Scientist: The target is a DUF1508 domain-containing protein from Roseobacteraceae, possibly a single domain of it: MAWRMIEQHESADGAARVALQTDGSGHYRYVLSTIADDAGWTITETSHLYGWRGPCLNDAKRALQLQGASGVES

The starting design is a 121-residue nanobody: EVQLVESGGGLVQAGGSLRLSCAASGFTFSDYYLDWYRQAPGKQRVVVASISTGGRPRYSNSVKGRFTISRDNAKNTVYLQMNSLKPEDTAVYYCAARPRFWREGQPWQYWGQGTQVTVSS

Co-folded model of the target and the binder:
């Protein structure tokens, strides 16, 4: 399965990013990554497959936002 | 219409300091990450420092502790303070800007034309 990145959103501090990806066959996913000083990017979450870009993007944005707000909600 | 213009390069003796500036126009500066790259003769262009939209700096191991990146959003300008310069820092230094929110179909980043830094022993 060959994934192509179609959007990337990064947090304001540059420590987290989410890539919105498609396989070109009607599937979408997001990949959430974090970076530490002196280390490369580490994938922290790969989503399930979506059939639609919109729902995938909405969840990607939420996942990125929650990465910065850990411990606030259950 | 997008422009990134570097300045502040020059010839300096080893152990000296230089401050590079990059003035930006044609985009919303506060929505972009700013990077400094350098390219030594015969080598590939590599990143040496980056600063996020929120102001968090990152450095390559080769310059950490010697170089400081900063940004002034009011002046649309990113800076690179280079201290304790070594001959191996000799390169063309490039300013680059990357959007925080990238979408396929737009440039991954914008580039300046570069400024030469030469460090003599």
């Amino acid at each position: 399965m060959a994934w192509r990145m179609i959007e990337q959103h990064e947090s304001a501090d540059g420590a987290a990013r989410v890539a919105l990806q498609t396989d070109g066959s009607g599937h979408y996913r997001y990949v959430l990554s974090t970076i530490a000083d002196d280390a490369g990017w580490t994938i922290t979450e790969t989503s399930h497959l979506y059939g639609w870009r919109g729902p995938c993007l909405n969840d990607a944005k939420r996942a990125l936002q929650l990465q910065g707000a850990s411990g606030v909600e259950s | 219409e997008v422009q990134l213009v570097e300045s502040g390069g020059g010839l300096v003796q080893a152990g000296g300091s230089l401050r590079l500036s990059c003035a930006a126009s044609g985009f919303t500066f506060s929505d972009y990450y700013l990077d400094w790259y350098r390219q030594a003769p015969g080598k590939q262009r590599v990143v040496v420092a980056s600063i996020s939209t929120g102001g968090r700096p990152r450095y390559s191991n080769s310059v950490k502790g010697r170089f400081t990146i900063s940004r002034d959003n009011a002046k649309n300008t990113v800076y690179l303070q280079m201290n304790s310069l070594k001959p191996e820092d000799t390169a063309v230094y490039y300013c680059a800007a990357r959007p925080r929110f990238w979408r396929e179909g737009q440039p991954w980043q914008y580039w300046g034309q570069g400024t030469q830094v030469t460090v003599s022993s």

How does it sit?

Colleague: Every structure and binding effect here is computed, not measured, and numbering runs sequentially along each chain rather than by an antibody scheme. The binder's CDR3 lies along a target strand, with R100, W102 and E104 making backbone hydrogen bonds to target E10, Q8 and I6, respectively. Binder Y33 and CDR2 meet the target loop from S11 to G14. Binder R98, E104 and K64 form salt bridges with target E10, R4 and D38.

Scientist: Binder R100 in CDR3 hydrogen-bonds to the backbone of target E10 and rests against E10, S11 and A12. Does R100L weaken binding?

Colleague: Yes, predicted binding falls sharply. The variant has no reliable pose, so its contacts cannot explain why. The starting design remains the running best.

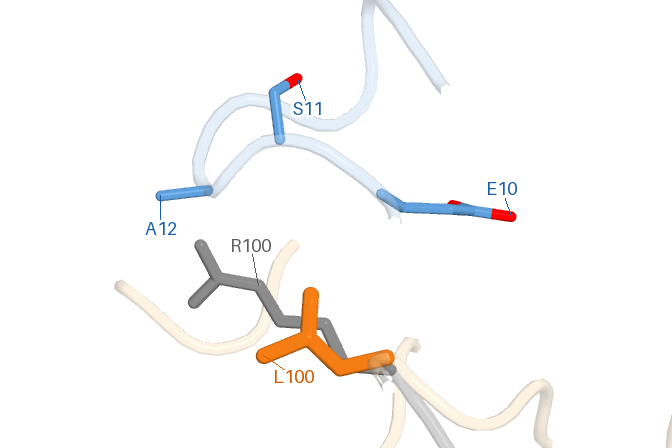
R100L beside target E10, S11 and A12, with the old side chain gray, the new one orange and target residues blue. Throughout, dashed lines are the polar contacts of just the one model drawn; the text goes by what most predictions agree on, which may be fewer bonds.

Scientist: Binder Y33 in CDR1 touches target E10 and G14 and hydrogen-bonds to the S11 backbone. Does Y33H hurt or help?

Colleague: It helps greatly in the prediction and is carried forward. Histidine stays against target E10 and now hydrogen-bonds to it, while binder W102 gains contact with target Q8. The smaller ring probably places a donor where the carboxylate can use it.

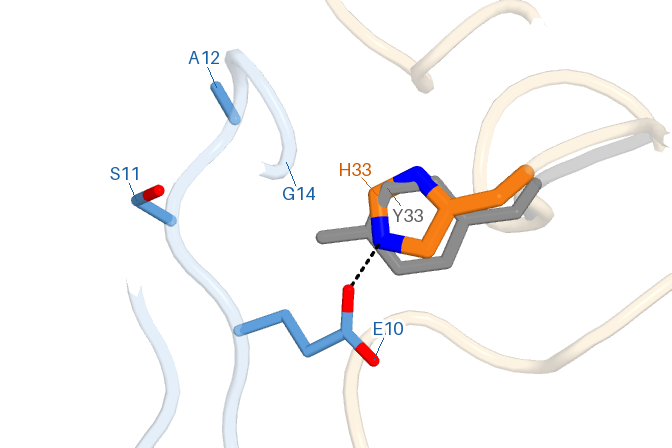
Y33H beside target E10, S11, A12 and G14.

Scientist: Does H33E, replacing that partner of target E10, make the binder less effective?

Colleague: Yes, it is predicted to be far less effective, so H33 stays. No dependable pose emerges, but an acid beside target E10 would plausibly be repelled.

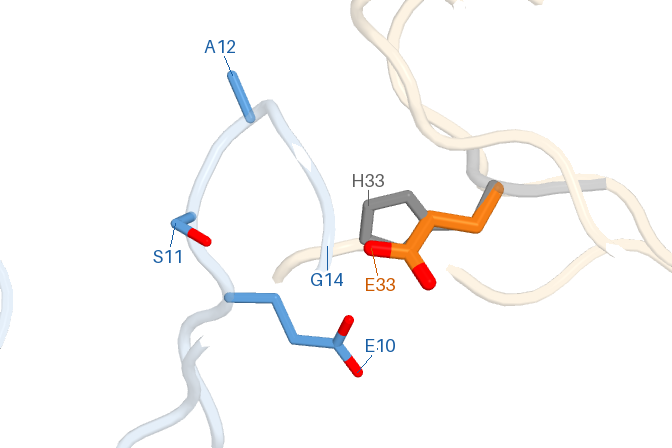
H33E laid onto the earlier design's pose, beside target E10, S11, A12 and G14.

Scientist: Binder G54 in CDR2 shares a backbone hydrogen bond with target A12. Would ordering G54D give me a better binder?

Colleague: No, an equivalent one is expected, and the mutation is not kept. Aspartate retains the bond and leans on target A12 and D13. The added contact may be offset by bringing two acids together.

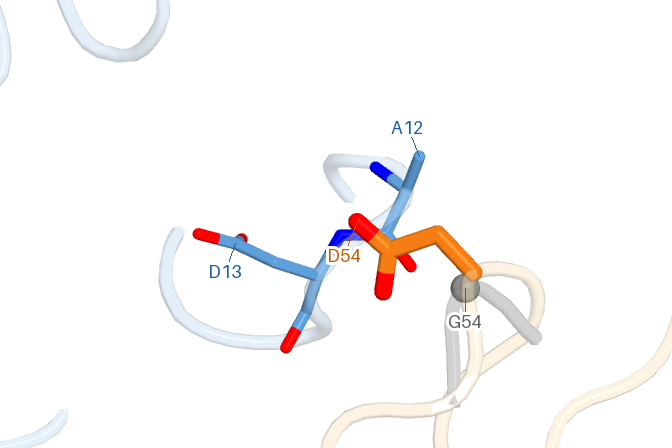
G54D beside target A12 and D13.

Scientist: This trial combines G54I, R56K and R100L. Binder G54 bonds to target A12, R56 in CDR2 has a salt bridge to target D13, and R100 lies along target E10 to A12. Would binding differ from the running best?

Colleague: Yes, it is modelled as stronger, and all three are carried forward. I54 trades its backbone bond for packing against target A12 and D13, while K56 loses the salt bridge. L100 keeps backbone pairing and contact with target E10. Binder H33 gains contacts with target S11 and A12, and target E7 now touches binder F101 instead of R103. Better packing around the loop may explain the gain, but no single mutation can take credit. R100L alone is harmful in the starting design, so its effect appears to depend on its neighbours.

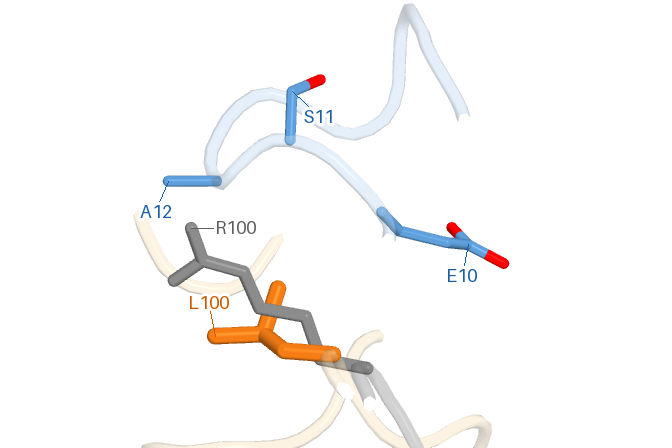
R100L beside target E10, S11 and A12.

Scientist: Binder F101 in CDR3 rests on target E7 and H9. Does binding rise after F101L?

Colleague: No, computed binding stays flat, and F101 remains. Leucine reaches the same residues, suggesting that this contact does not need an aromatic ring.

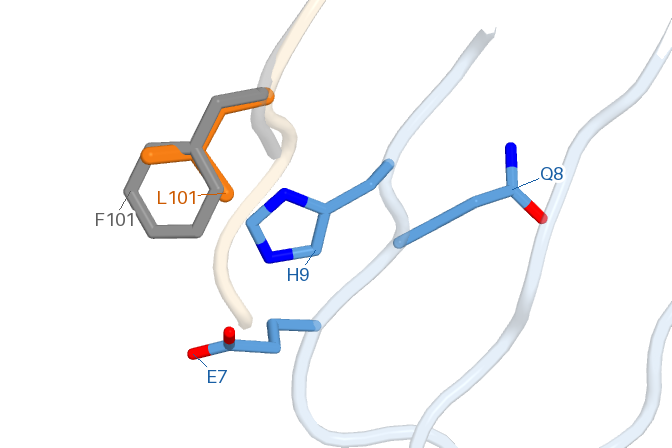
F101L beside target E7, Q8 and H9.

Scientist: Binder R98 in CDR3 forms a salt bridge with target E10. Does R98S weaken binding?

Colleague: Yes, it is predicted to, so R98 stays. Serine makes no lasting contact, and binder H33 loses its packing against target E10 and A12 and its bond to S11. Arginine probably both balances the acid and helps seat the histidine.

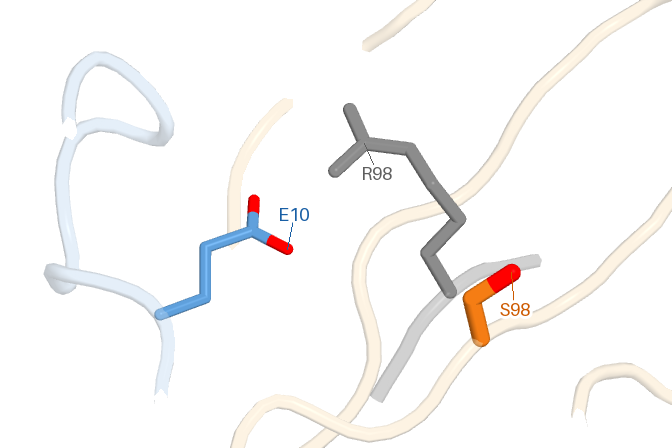
R98S beside target E10.

Scientist: Binder W102 in CDR3 spans target M5, I6, E7 and Q8, pairing with the Q8 backbone. Say whether W102L hurts or helps.

Colleague: It hurts modelled binding, and W102 is retained. Leucine keeps the backbone bond and touches target M5 and Q8, but misses I6 and E7. Binder T53 also loses a backbone bond to target A12. Tryptophan's broad ring seems to cover more of the strand than leucine can.

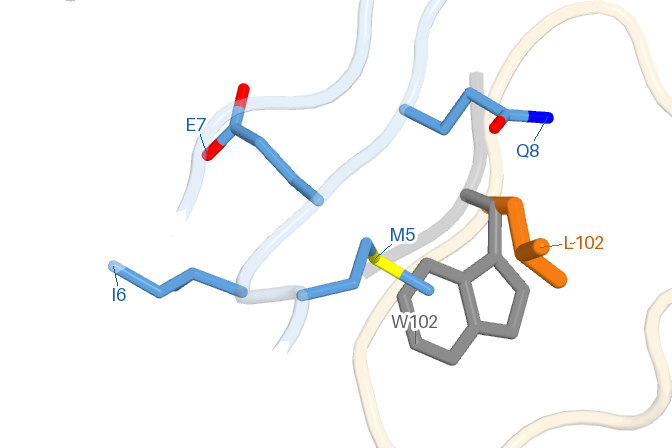
W102L beside target M5, I6, E7 and Q8.

Scientist: Binder S52 in CDR2 hydrogen-bonds to the backbone of target A12 and touches D13. Does S52W render the binder less effective?

Colleague: Yes, far less effective by prediction, so S52 stays. Tryptophan bonds to the target D13 backbone instead and lies against D13 and G14. Binder T53 loses a backbone bond to target A12, and target E7 contacts binder R103 rather than F101. The bulk likely disturbs CDR2's fit against the loop.

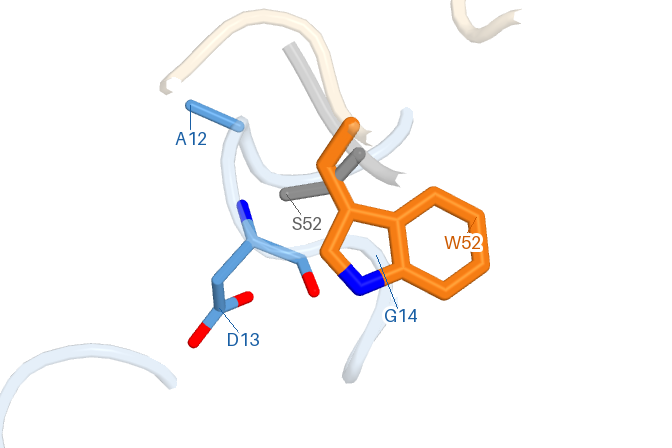
S52W beside target A12, D13 and G14.

Scientist: Binder K56 only grazes target D13. Would ordering K56L get me a better binder?

Colleague: No, the prediction is for an equivalent one, and K56 remains. Leucine does settle against target D13, but a nonpolar contact with an acid probably adds little here.

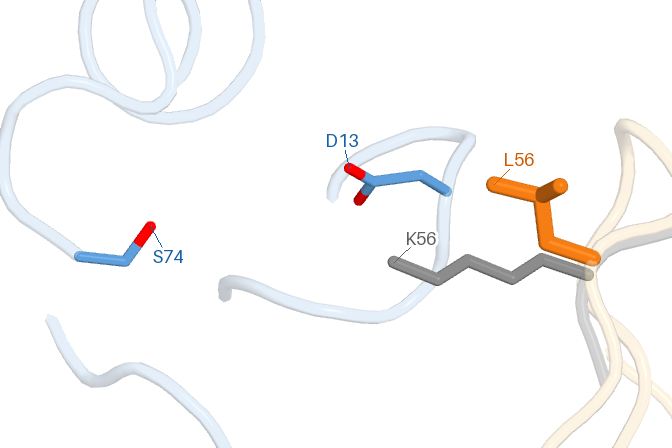
K56L beside target D13 and S74.

Scientist: Binder W108 in CDR3 contacts target M5 and Q8. Would W108L bind any differently from the running best?

Colleague: Yes, it is expected to bind more strongly and becomes the running best. Leucine keeps only the contact with target M5. An aliphatic side chain suits methionine, but the contacts alone do not explain the improvement.

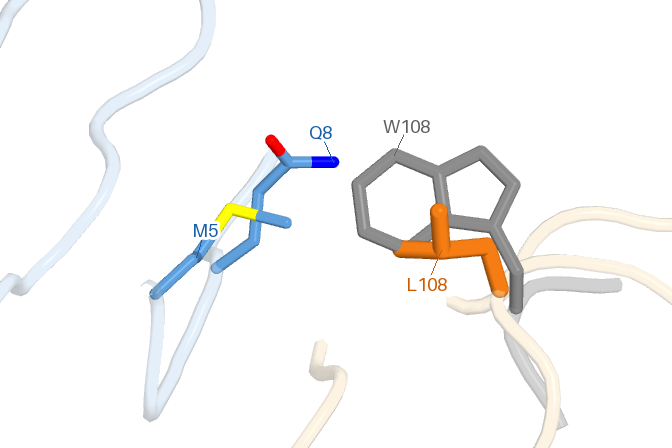
W108L beside target M5 and Q8.

Scientist: Binder I54 sits against target A12 and D13. Tell me whether binding rises after I54K.

Colleague: No, predicted binding falls, and I54 stays. Lysine touches target A12 but loses D13, forming no salt bridge despite the opposite charge. Among other shifts, binder H33 loses contact with target G14. Isoleucine's compact, branched shape may fit this loop better than a flexible, charged chain.

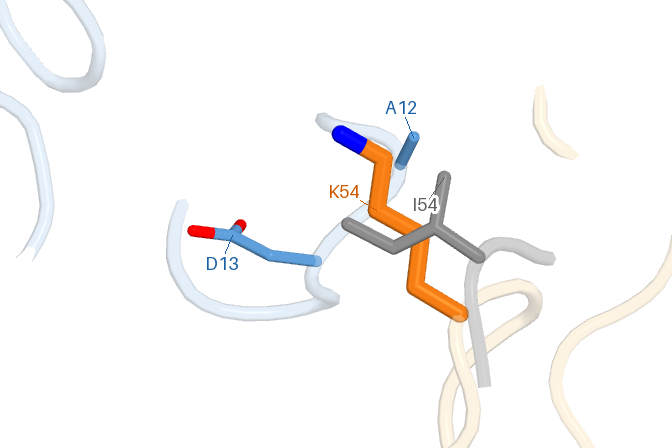
I54K beside target A12 and D13.

Scientist: Binder R103 in CDR3 lies near another positive charge, R53 in a target helix. Does R103I weaken binding?

Colleague: No, modelled binding looks unaffected, so R103 remains. Isoleucine removes the like-charge pairing but only brushes target I6, E7 and R53. Perhaps the repulsion costs little to begin with.

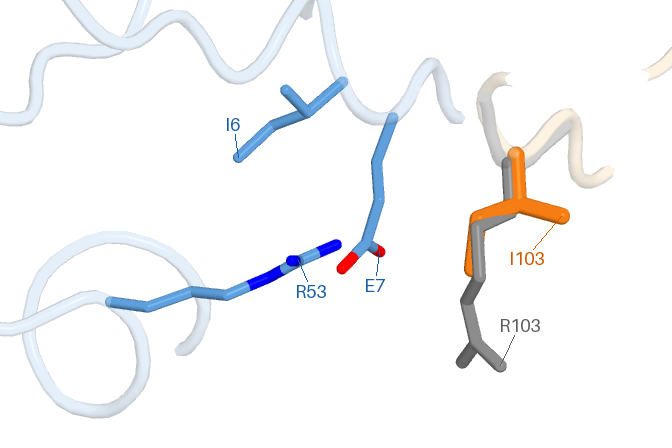
R103I beside target I6, E7 and R53.

Scientist: This trial joins S52T, P99H and R103A. Binder S52 bonds to target A12 and touches D13, P99 in CDR3 skims target E10, and R103 is near target R53. Does the combination hurt or help?

Colleague: It hurts predicted binding badly, and none is kept. T52 preserves serine's contacts, H99 has no stable partner, and A103 hardly reaches target I6 and E7. Binder H33 loses target G14 and binder F101 loses target E7, although L100 gains packing against target E10. Threonine may crowd the loop, or losing proline may loosen CDR3, but this trial cannot separate the causes.

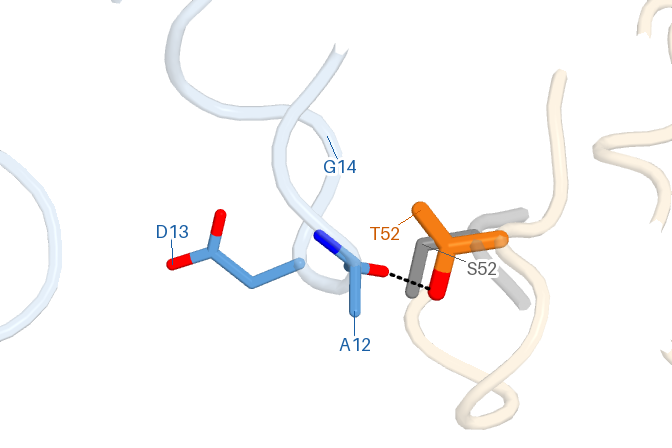
S52T beside target A12, D13 and G14.

Scientist: Does S52I alone, replacing the serine that bonds to target A12, make the binder less effective?

Colleague: Yes, it is computed to be much less effective, and S52 stays. Isoleucine touches target D13 but loses the hydrogen bond, and binder H33 loses its contacts with target S11, A12 and G14. As with tryptophan, the likely trouble is too much bulk at a site suited to a small hydroxyl.

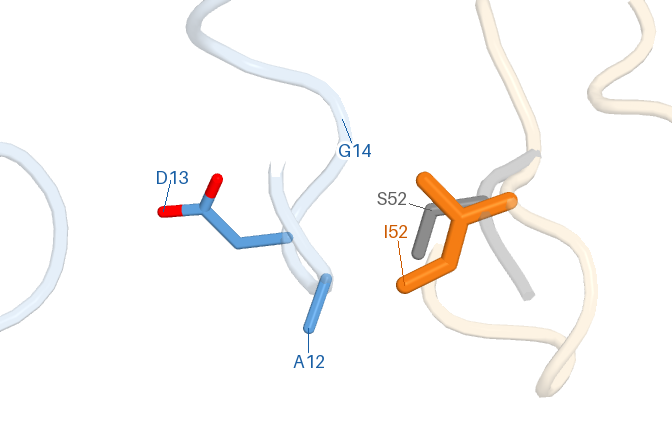
S52I beside target A12, D13 and G14.

Scientist: Binder T53 in CDR2 also hydrogen-bonds to the target A12 backbone. Would ordering T53S give me a better binder than I have now?

Colleague: No, an equivalent one is predicted, and T53 remains. Serine keeps the bond, so threonine's methyl group appears dispensable.

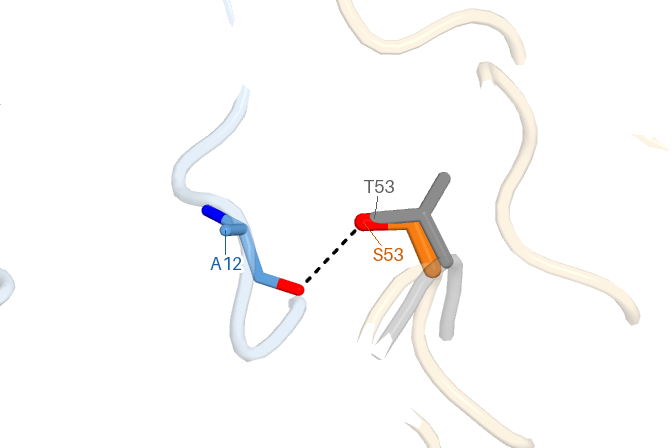
T53S beside target A12.

Scientist: Which design is best overall?

Colleague: The one carrying Y33H, G54I, R56K, R100L and W108L. It has a confidently modelled interface and is predicted to bind far better than the start: EVQLVESGGGLVQAGGSLRLSCAASGFTFSDYHLDWYRQAPGKQRVVVASISTIGKPRYSNSVKGRFTISRDNAKNTVYLQMNSLKPEDTAVYYCAARPLFWREGQPLQYWGQGTQVTVSS

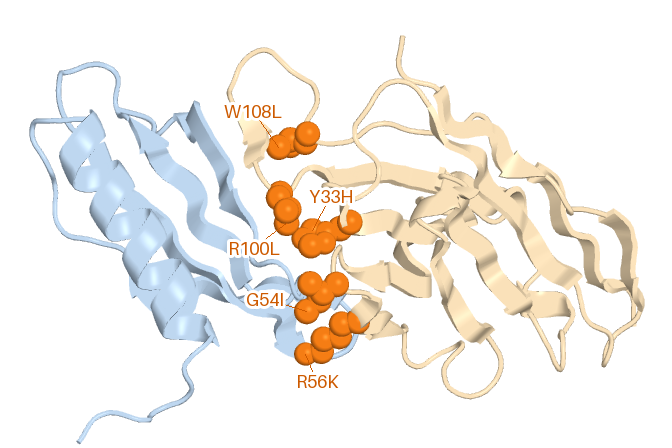
The whole final complex, with the target pale blue, the binder pale orange and side chains that differ from the start as orange spheres.

Scientist: What does this target want from a binder?

Colleague: The predictions favor a CDR3 that pairs with the target strand through the backbones of binder positions 100, 102 and 104. They favor broad tryptophan at 102 but the smaller leucine at 108, against target M5. Binder E104 keeps its salt bridge with target R4, though no trial tests it. Around target E10, they favor histidine at binder 33 and positively charged arginine at 98. Against the target loop, they favor a small serine at binder 52, either serine or threonine at 53, and isoleucine over lysine at 54.

Binder positions 56, 101 and 103 tolerate the single mutations tried, while leucine at 100 seems to depend on context. The predictions argue against an acid at 33, bulk at 52, and shrinking the side chains at 98 or 102.